The target is a TfoX N-terminal domain-containing protein from an Anaerolineales bacterium.

Target sequence: MGDKKTNSAYEIGEALLKTLSVVGDVNGRKMFGGYGIFEDGAMFALVSSKGDIHFKVGDSNRAKYEAAGSKQFHHMPYFQLPEAIYQEDDDLFAWAKESIAIAHATKKKKK

Starting nanobody, numbered sequentially rather than by an antibody scheme: QVQLQESGGGLVQPGGSLRLSCAASGTIFLLDLRGWYRQAPGKERELVASITLDGTANYAESVEGRFTISRDNVKNTLYLQMNSLKPEDTAMYYCRDLILGSWGQGTQVTVSS

In silico complex, binder last:
């Protein structure tokens, strides 16, 4: 019974935000059934309405998400975080820092 | 891998109390969110309460003030203290690791007049 009415995206997002506070100036906000996570104004992670965590992906980190079989979020540059990464604090932080850097680089290019 | 085992369910009269426990296996990681869900017959599972690693709790409106979620990180055990029980609290109660998505097998709580 993994349905939308058990919506835990907000609770998962708040927990993720608290856990990632050590990697930068992170903030979160509700976004249409899910939760978006920002560092210094650049969005680098999201939690979907189903409660699945996604990190921002660019050319530099795409291969390892694809090798893990991670699903892409709605054709956006966000891929589901592999379960193994939830279970390794150092990897969680390292992968988050990569996505933060990608998010900031992406903002500069669009300008 | 985390394995979750609930206990403490049973039959209780309205106004009574029960304390549910959920023993978890494995190592606790910094990204951690545990919770209790319940499912009444013919209804969908609903989140009852959740708790972060550092003890920040959230509750469904229907149980706030009556139920208390807590955790013992040394024993890797999650608790739900249920007070002032009502017939509408009758359900199968499930422990869940919300980060990994794992579910326990459930423990039945029945509140009957």
């Amino acid at each position: 019974m993994g349905d939308k009415k058990t919506n835990s995206a907000y609770e998962i997002g708040e927990a993720l935000l608290k856990t990632l506070s050590v990697v930068g100036d992170v903030n979160g906000r509700k976004m249409f059934g899910g939760y978006g996570i920002f560092e210094d104004g650049a969005m680098f992670a999201l939690v979907s309405s189903k409660g699945d965590i996604h990190f921002k992906v660019g050319d530099s980190n795409r291969a390892k998400y694809e090798a893990a079989g991670s699903k892409q979020f709605h054709h956006m540059p966000y891929f589901q975080l592999p379960e193994a990464i939830y279970q390794e604090d150092d990897d969680l932080f390292a992968w988050a820092k990569e996505s933060i850097a990608i998010a900031h680089a992406t903002k500069k290019k669009k300008k | 891998q985390v394995q979750l085992q609930e206990s403490g369910g049973g039959l209780v009269q309205p106004g009574g109390s029960l304390r549910l426990s959920c023993a978890a296996s494995g190592t606790i990681f910094l990204l951690d969110l545990r919770g209790w869900y319940r499912q009444a017959p013919g209804k969908e599972r609903e989140l009852v309460a959740s708790i972060t690693l550092d003890g920040t709790a959230n509750y469904a409106e229907s149980v706030e003030g009556r139920f208390t979620i807590s955790r013992d990180n040394v024993k890797n055990t999650l608790y739900l203290q249920m007070n002032s029980l009502k017939p509408e609290d009758t359900a199968m109660y499930y422990c869940r690791d919300l980060i990994l998505g794992s579910w326990g097998q459930g423990t039945q709580v029945t509140v009957s007049s």

Nothing here is measured in the lab: the structures and the effects on binding are all a model's predictions.

Q: The binder's Leu31 rests against the target's Ala15, Leu16, Thr19 and Leu92, and binder Asp54 forms a salt bridge with target Lys18. What follows from changing leucine 31 to threonine and aspartate 54 to asparagine?

A: Predicted binding is greatly reduced, and the model finds no reliable pose. Lost hydrophobic bulk in CDR1, lost charge in CDR2 or both could be responsible. The starting design remains the template, the best design so far, on which each variant is built.

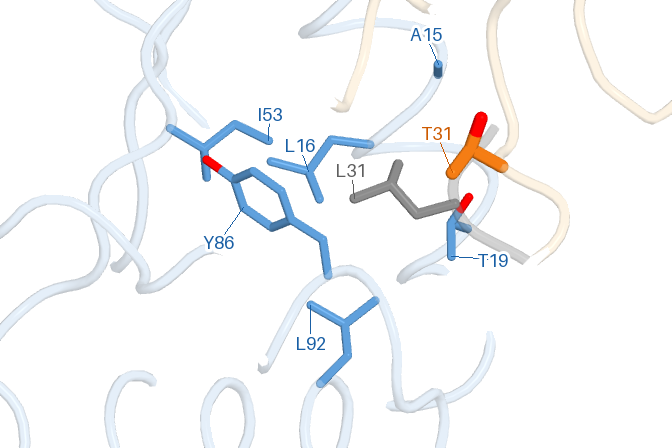
Leucine 31 to threonine, overlaid on the template's pose, with the old side chain gray, the new one orange and target residues, including Ala15, Leu16, Thr19 and Leu92, blue. The close-ups each come from a single predicted structure, whose polar contacts are dashed; the text follows the consensus of the predictions, so the two can differ.

Q: Arg96, in the binder's CDR3, only grazes target Ser8. What does changing arginine 96 to lysine do?

A: The variant is much less likely to bind, by the model, and its placement is uncertain. So faint a contact does not explain this, especially as the positive charge is kept.

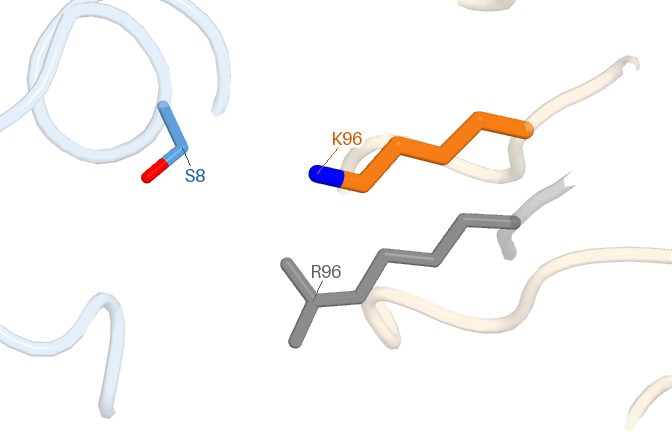
Arginine 96 to lysine, beside target Ser8.

Q: What about changing aspartate 54 to glutamate, at the salt bridge with target Lys18, along with arginine 96 to glutamine, near target Ser8?

A: Predicted binding falls steeply, leaving no trustworthy pose. Glutamate keeps the charge but may reach too far. Alternatively, since both replacements of binder Arg96 accompany large losses, that arginine may support the nanobody's own structure.

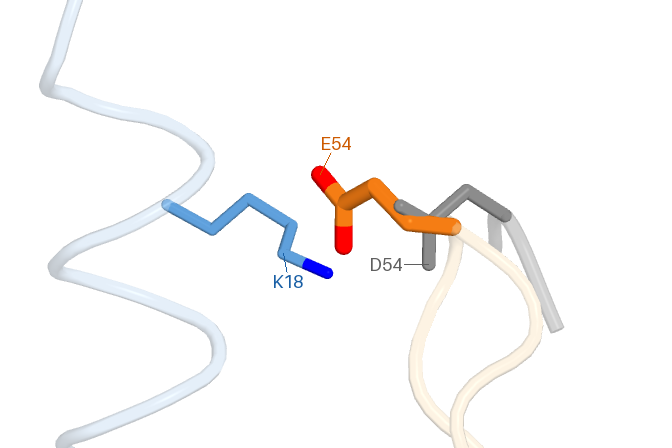
Aspartate 54 to glutamate, overlaid on the template's pose near target Lys18.

Q: Leu100, in the binder's CDR3, lies against target Glu83, Tyr86 and Gln87. How does leucine 100 to histidine fare?

A: Predicted binding is much reduced, and the model cannot settle on a complex. A rigid, polar ring may fit this patch less well than leucine does.

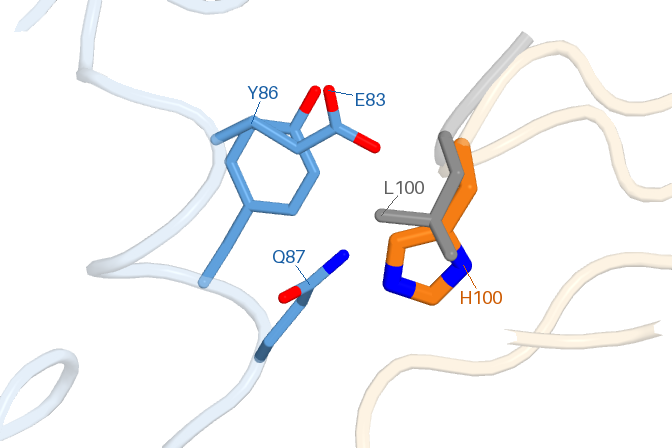
Leucine 100 to histidine, with target Glu83, Tyr86 and Gln87.

Q: Binder Phe29 leans on target Gln87, while binder Leu98 brushes target Ser8 and Ile12. What comes of changing phenylalanine 29 to glycine and leucine 98 to isoleucine?

A: Predicted binding is reduced. The new Ile98 packs against target Ile12, but Gly29 hardly reaches target Tyr86 and Gln87. Binder Leu30 loses its backbone hydrogen bond to target Thr19, and binder Leu31 parts from Thr19 and Leu92. This suggests that glycine loosens CDR1, though neither change is tested alone.

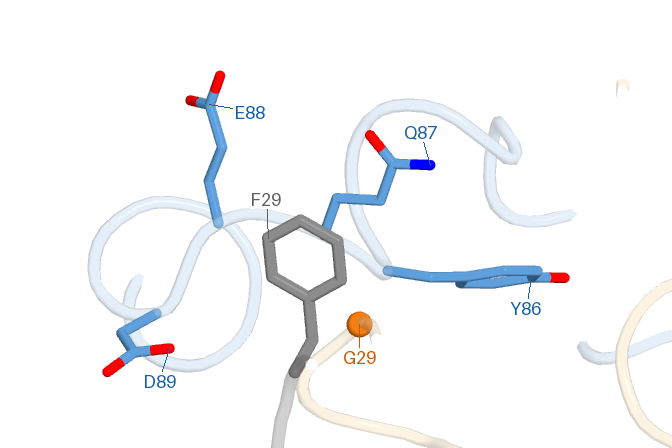
Phenylalanine 29 to glycine, with the target stretch from Tyr86 to Asp89.

Q: Leu33, in the binder's CDR1, sits on target Glu11 and Ile12. What if leucine 33 to isoleucine is paired with leucine 98 to serine, near target Ser8 and Ile12?

A: By the model, binding becomes far less likely, and no dependable pose emerges. Altered branching at one position and a small polar group at the other may leave the target's hydrophobic Ile12 poorly covered.

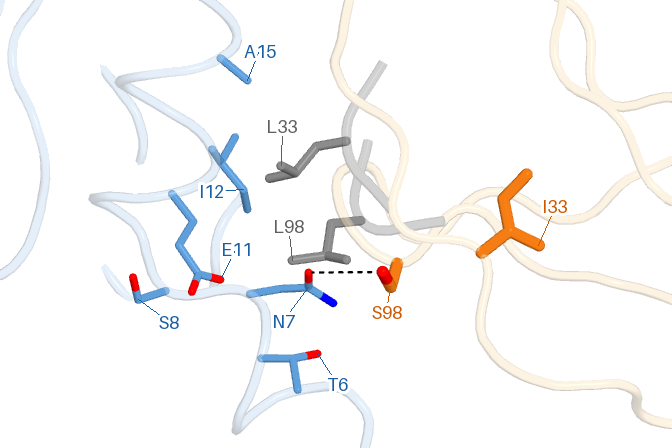
Leucine 98 to serine and leucine 33 to isoleucine, with target residues including Ser8, Glu11, Ile12 and Ala15.

Q: At that same contact with target Glu11 and Ile12, what does leucine 33 to tryptophan do alone?

A: It sharply reduces predicted binding and leaves the pose unresolved. The large indole ring probably lacks room against the target helix.

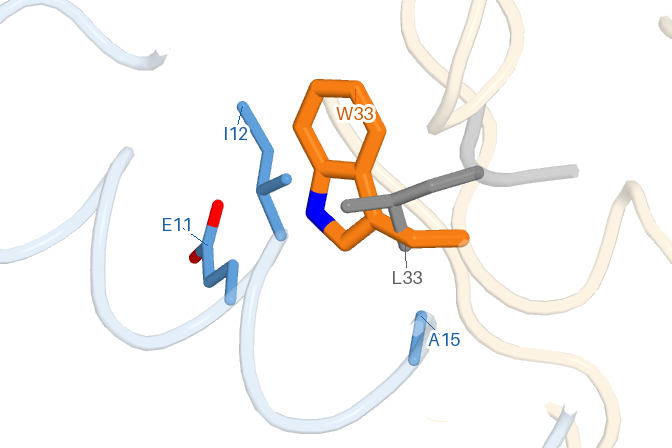
Leucine 33 to tryptophan, with target Glu11, Ile12 and Ala15.

Q: Leu53, in the binder's CDR2, makes no lasting contact with the target. What is the effect of leucine 53 to tyrosine?

A: Predicted binding is improved, and this variant becomes the template. Tyr53 has no consistent target partner either, so contacts do not explain the gain. An effect on the loop's shape is one possibility.

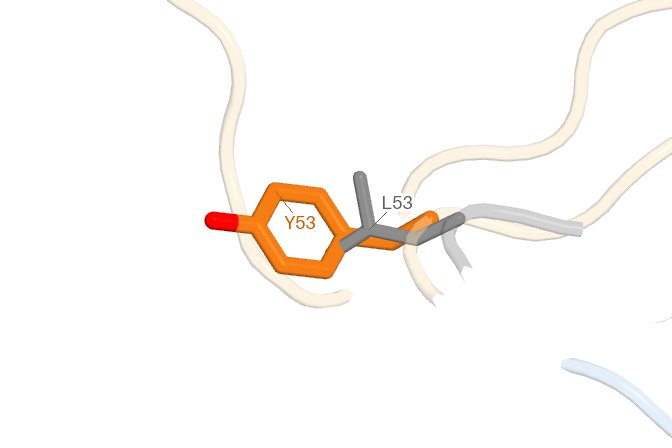
Leucine 53 to tyrosine, with no target residue near enough to draw.

Q: Binder Leu31 nestles among target Ala15, Leu16, Thr19 and Leu92. How does the model respond to leucine 31 to methionine?

A: It finds the variant much less likely to bind. Met31 keeps target Leu16 but otherwise shifts to Ile53 and Tyr86. Binder Phe29 also picks up Tyr86, while binder Leu30 loses target Phe93. The site seems to need leucine's branched shape as well as its hydrophobicity.

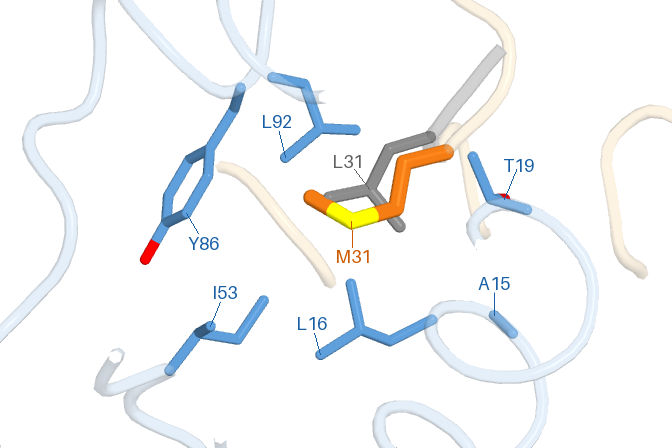
Leucine 31 to methionine, among target Ala15, Leu16, Thr19, Ile53, Tyr86 and Leu92.

Q: Binder Phe29 touches target Gln87, and binder Asp54 both packs and pairs its charge with target Lys18. What happens with phenylalanine 29 to glycine plus aspartate 54 to glycine?

A: A large drop in predicted binding follows. Gly29 merely skims target Asp89, and Gly54 has no stable hold on the target. Lost packing, the missing salt bridge and floppier loops could all contribute.

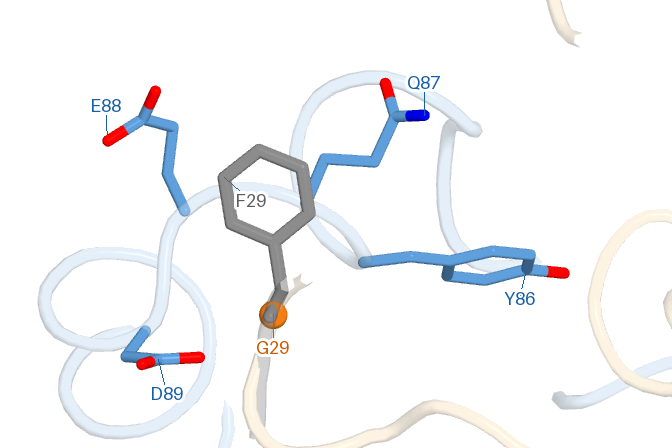
Phenylalanine 29 to glycine, beside target Tyr86, Gln87, Glu88 and Asp89.

Q: Ser50, in the binder's CDR2, lightly touches target Glu11. What does serine 50 to lysine bring?

A: Predicted binding is greatly reduced, with no convincing pose. Although lysine offers the opposite charge to Glu11, its long chain may not fit where serine sits.

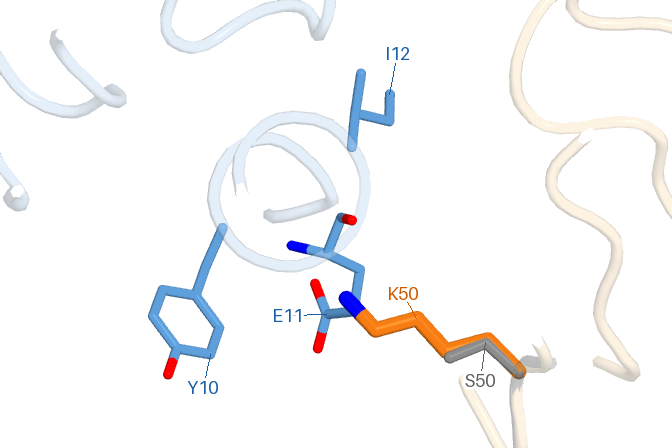
Serine 50 to lysine, overlaid on the template's pose near target Tyr10, Glu11 and Ile12.

Q: In the current template, binder Leu100 contacts target Glu83 and Tyr86. What results from leucine 100 to tyrosine?

A: The variant is far less likely to bind, by the model. Tyr100 lies against target Glu83 and Gln87 and hydrogen bonds to the latter, but gives up Tyr86. Binder Leu31 gains contact with Tyr86, while binder Asp54 loses its salt bridge to target Lys18. As with histidine, a ring may sit awkwardly here, costing more than a hydrogen bond repays.

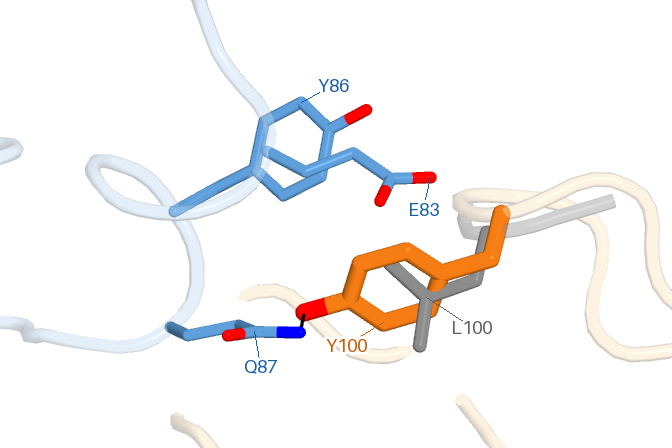
Leucine 100 to tyrosine, with target Glu83, Tyr86 and Gln87.

Q: Asn58, in the binder's CDR2, has no regular target partner. What if asparagine 58 to lysine accompanies leucine 100 to arginine, at the contact with target Glu83 and Tyr86?

A: The pair improves predicted binding, and both changes enter the template. Lys58 forms a salt bridge with target Glu14. Arg100 runs along target Glu83, Tyr86 and Gln87, making a salt bridge to Glu83 and a hydrogen bond to Gln87. Binder Phe29 and Leu98 gain packing against target Tyr86 and Ile12, respectively. Flexible, positive side chains plausibly suit these acidic spots, but the credit cannot be divided between them.

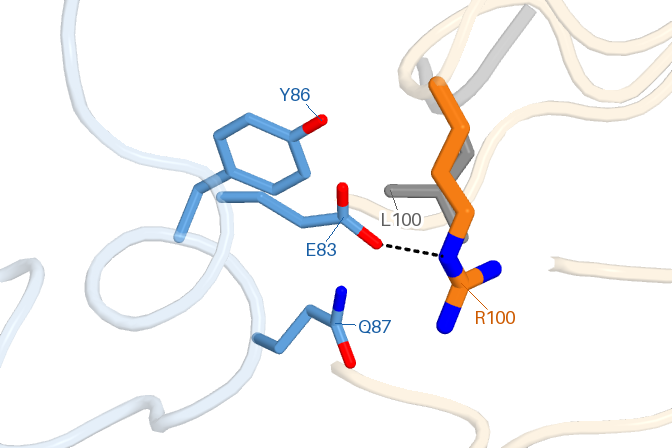
Leucine 100 to arginine, with target Glu83, Tyr86 and Gln87.

Q: In the binder's CDR3, Leu98 and Ile99 both press on target Ile12, and Ile99 also meets target Tyr86. How do leucine 98 to serine and isoleucine 99 to leucine fare together?

A: Predicted binding is severely reduced, and the binder cannot be placed with confidence. Serine removes hydrophobic surface and leucine moves a branch point, so either could disturb the packing around Ile12.

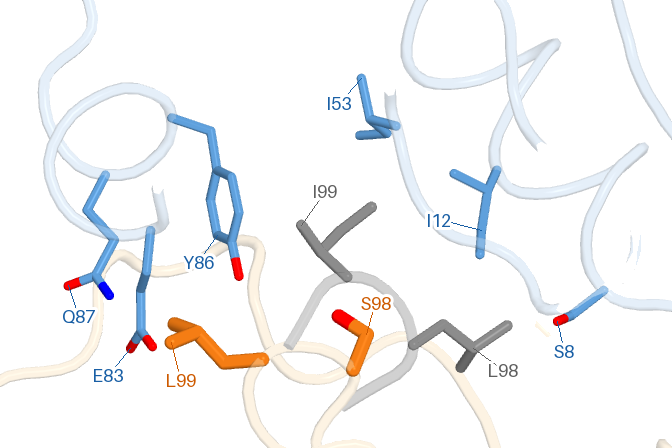
Isoleucine 99 to leucine and leucine 98 to serine, overlaid on the template's pose, with target residues including Ser8, Ile12 and Tyr86.

Q: Binder Leu30 contacts target Asp89 and Phe93, with a backbone hydrogen bond to Asp89, while binder Ile99 covers target Ile12 and Tyr86. What about leucine 30 to aspartate with isoleucine 99 to lysine?

A: The model makes binding much less likely and offers no firm pose. Both changes put charge into largely hydrophobic contacts, which is probably costly, and the new aspartate may also repel target Asp89.

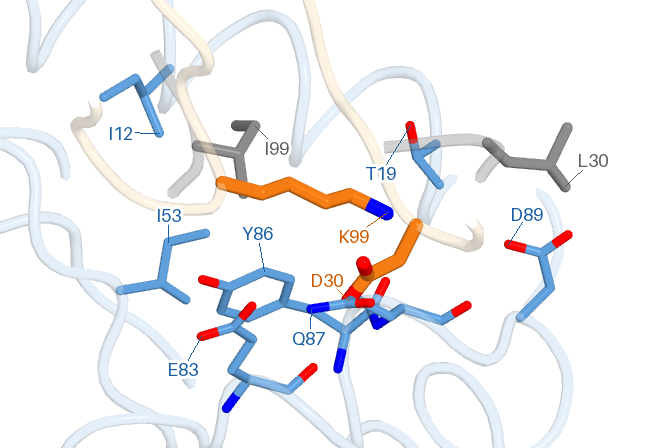
Isoleucine 99 to lysine and leucine 30 to aspartate, overlaid on the template's pose, with target residues including Ile12, Tyr86 and Asp89.

Q: The binder's Arg34, in CDR1, has no persistent target contact, and its Thr52, in CDR2, just reaches target Lys18. What do arginine 34 to lysine and threonine 52 to leucine do?

A: Predicted binding is improved, and both changes are kept. Leu52 settles against target Ala15 and Lys18, Lys34 finds no steady partner, and binder Leu98 loses its packing on target Ile12. Leucine covering alanine and the hydrocarbon stem of Lys18 is a plausible cause, though an indirect effect of Lys34 cannot be excluded.

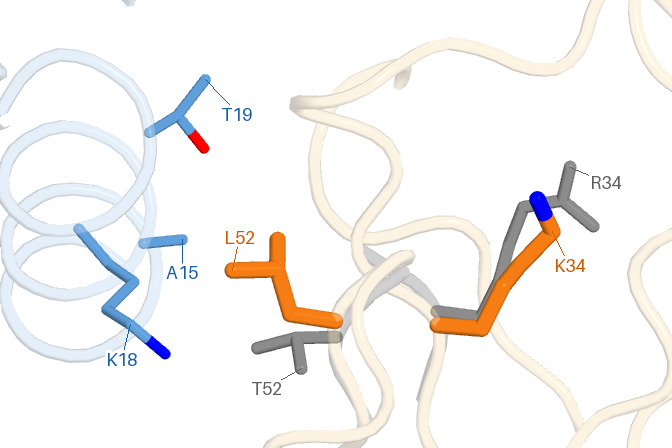
Threonine 52 to leucine and arginine 34 to lysine, with target Ala15, Lys18 and Thr19.

This variant is the best overall. It differs from the start by Lys34, Leu52, Tyr53, Lys58 and Arg100, its predicted binding is greatly improved, and the model is confident of its interface.

Final sequence: QVQLQESGGGLVQPGGSLRLSCAASGTIFLLDLKGWYRQAPGKERELVASILYDGTAKYAESVEGRFTISRDNVKNTLYLQMNSLKPEDTAMYYCRDLIRGSWGQGTQVTVSS

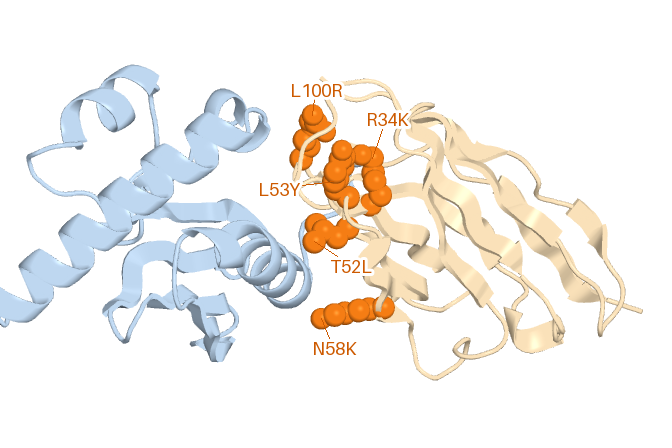
The whole final complex, with the target pale blue, the binder pale orange and the side chains that differ from the start as orange spheres.

For this target, the predictions favor a closely fitted hydrophobic centre. Binder Leu31 fills the site between target Ala15, Leu16, Thr19 and Leu92, binder Leu33 covers target Glu11, Ile12 and Ala15, and binder Ile99 spans target Ile12 and Tyr86. The binder's Leu30 and Leu52 extend this branched aliphatic surface to target Phe93 and Lys18, while its aromatic Phe29 meets target Tyr86 and Gln87. The case for leucine is clearest at positions 31 and 33, where single changes test it.

Around that centre, they favor complementary charges: binder Asp54 with target Lys18, which also hydrogen bonds to binder Thr56, binder Lys58 with target Glu14, and binder Arg100 with target Glu83. They also prefer Tyr53 and Arg96 in the binder, for reasons the contacts do not reveal.

They argue against methionine at binder position 31, tryptophan at 33, lysine at 50, and histidine or tyrosine at 100. On the less direct evidence of paired changes, they also discourage glycine at 29, serine at 98, charge at 30 or 99, and replacing Asp54.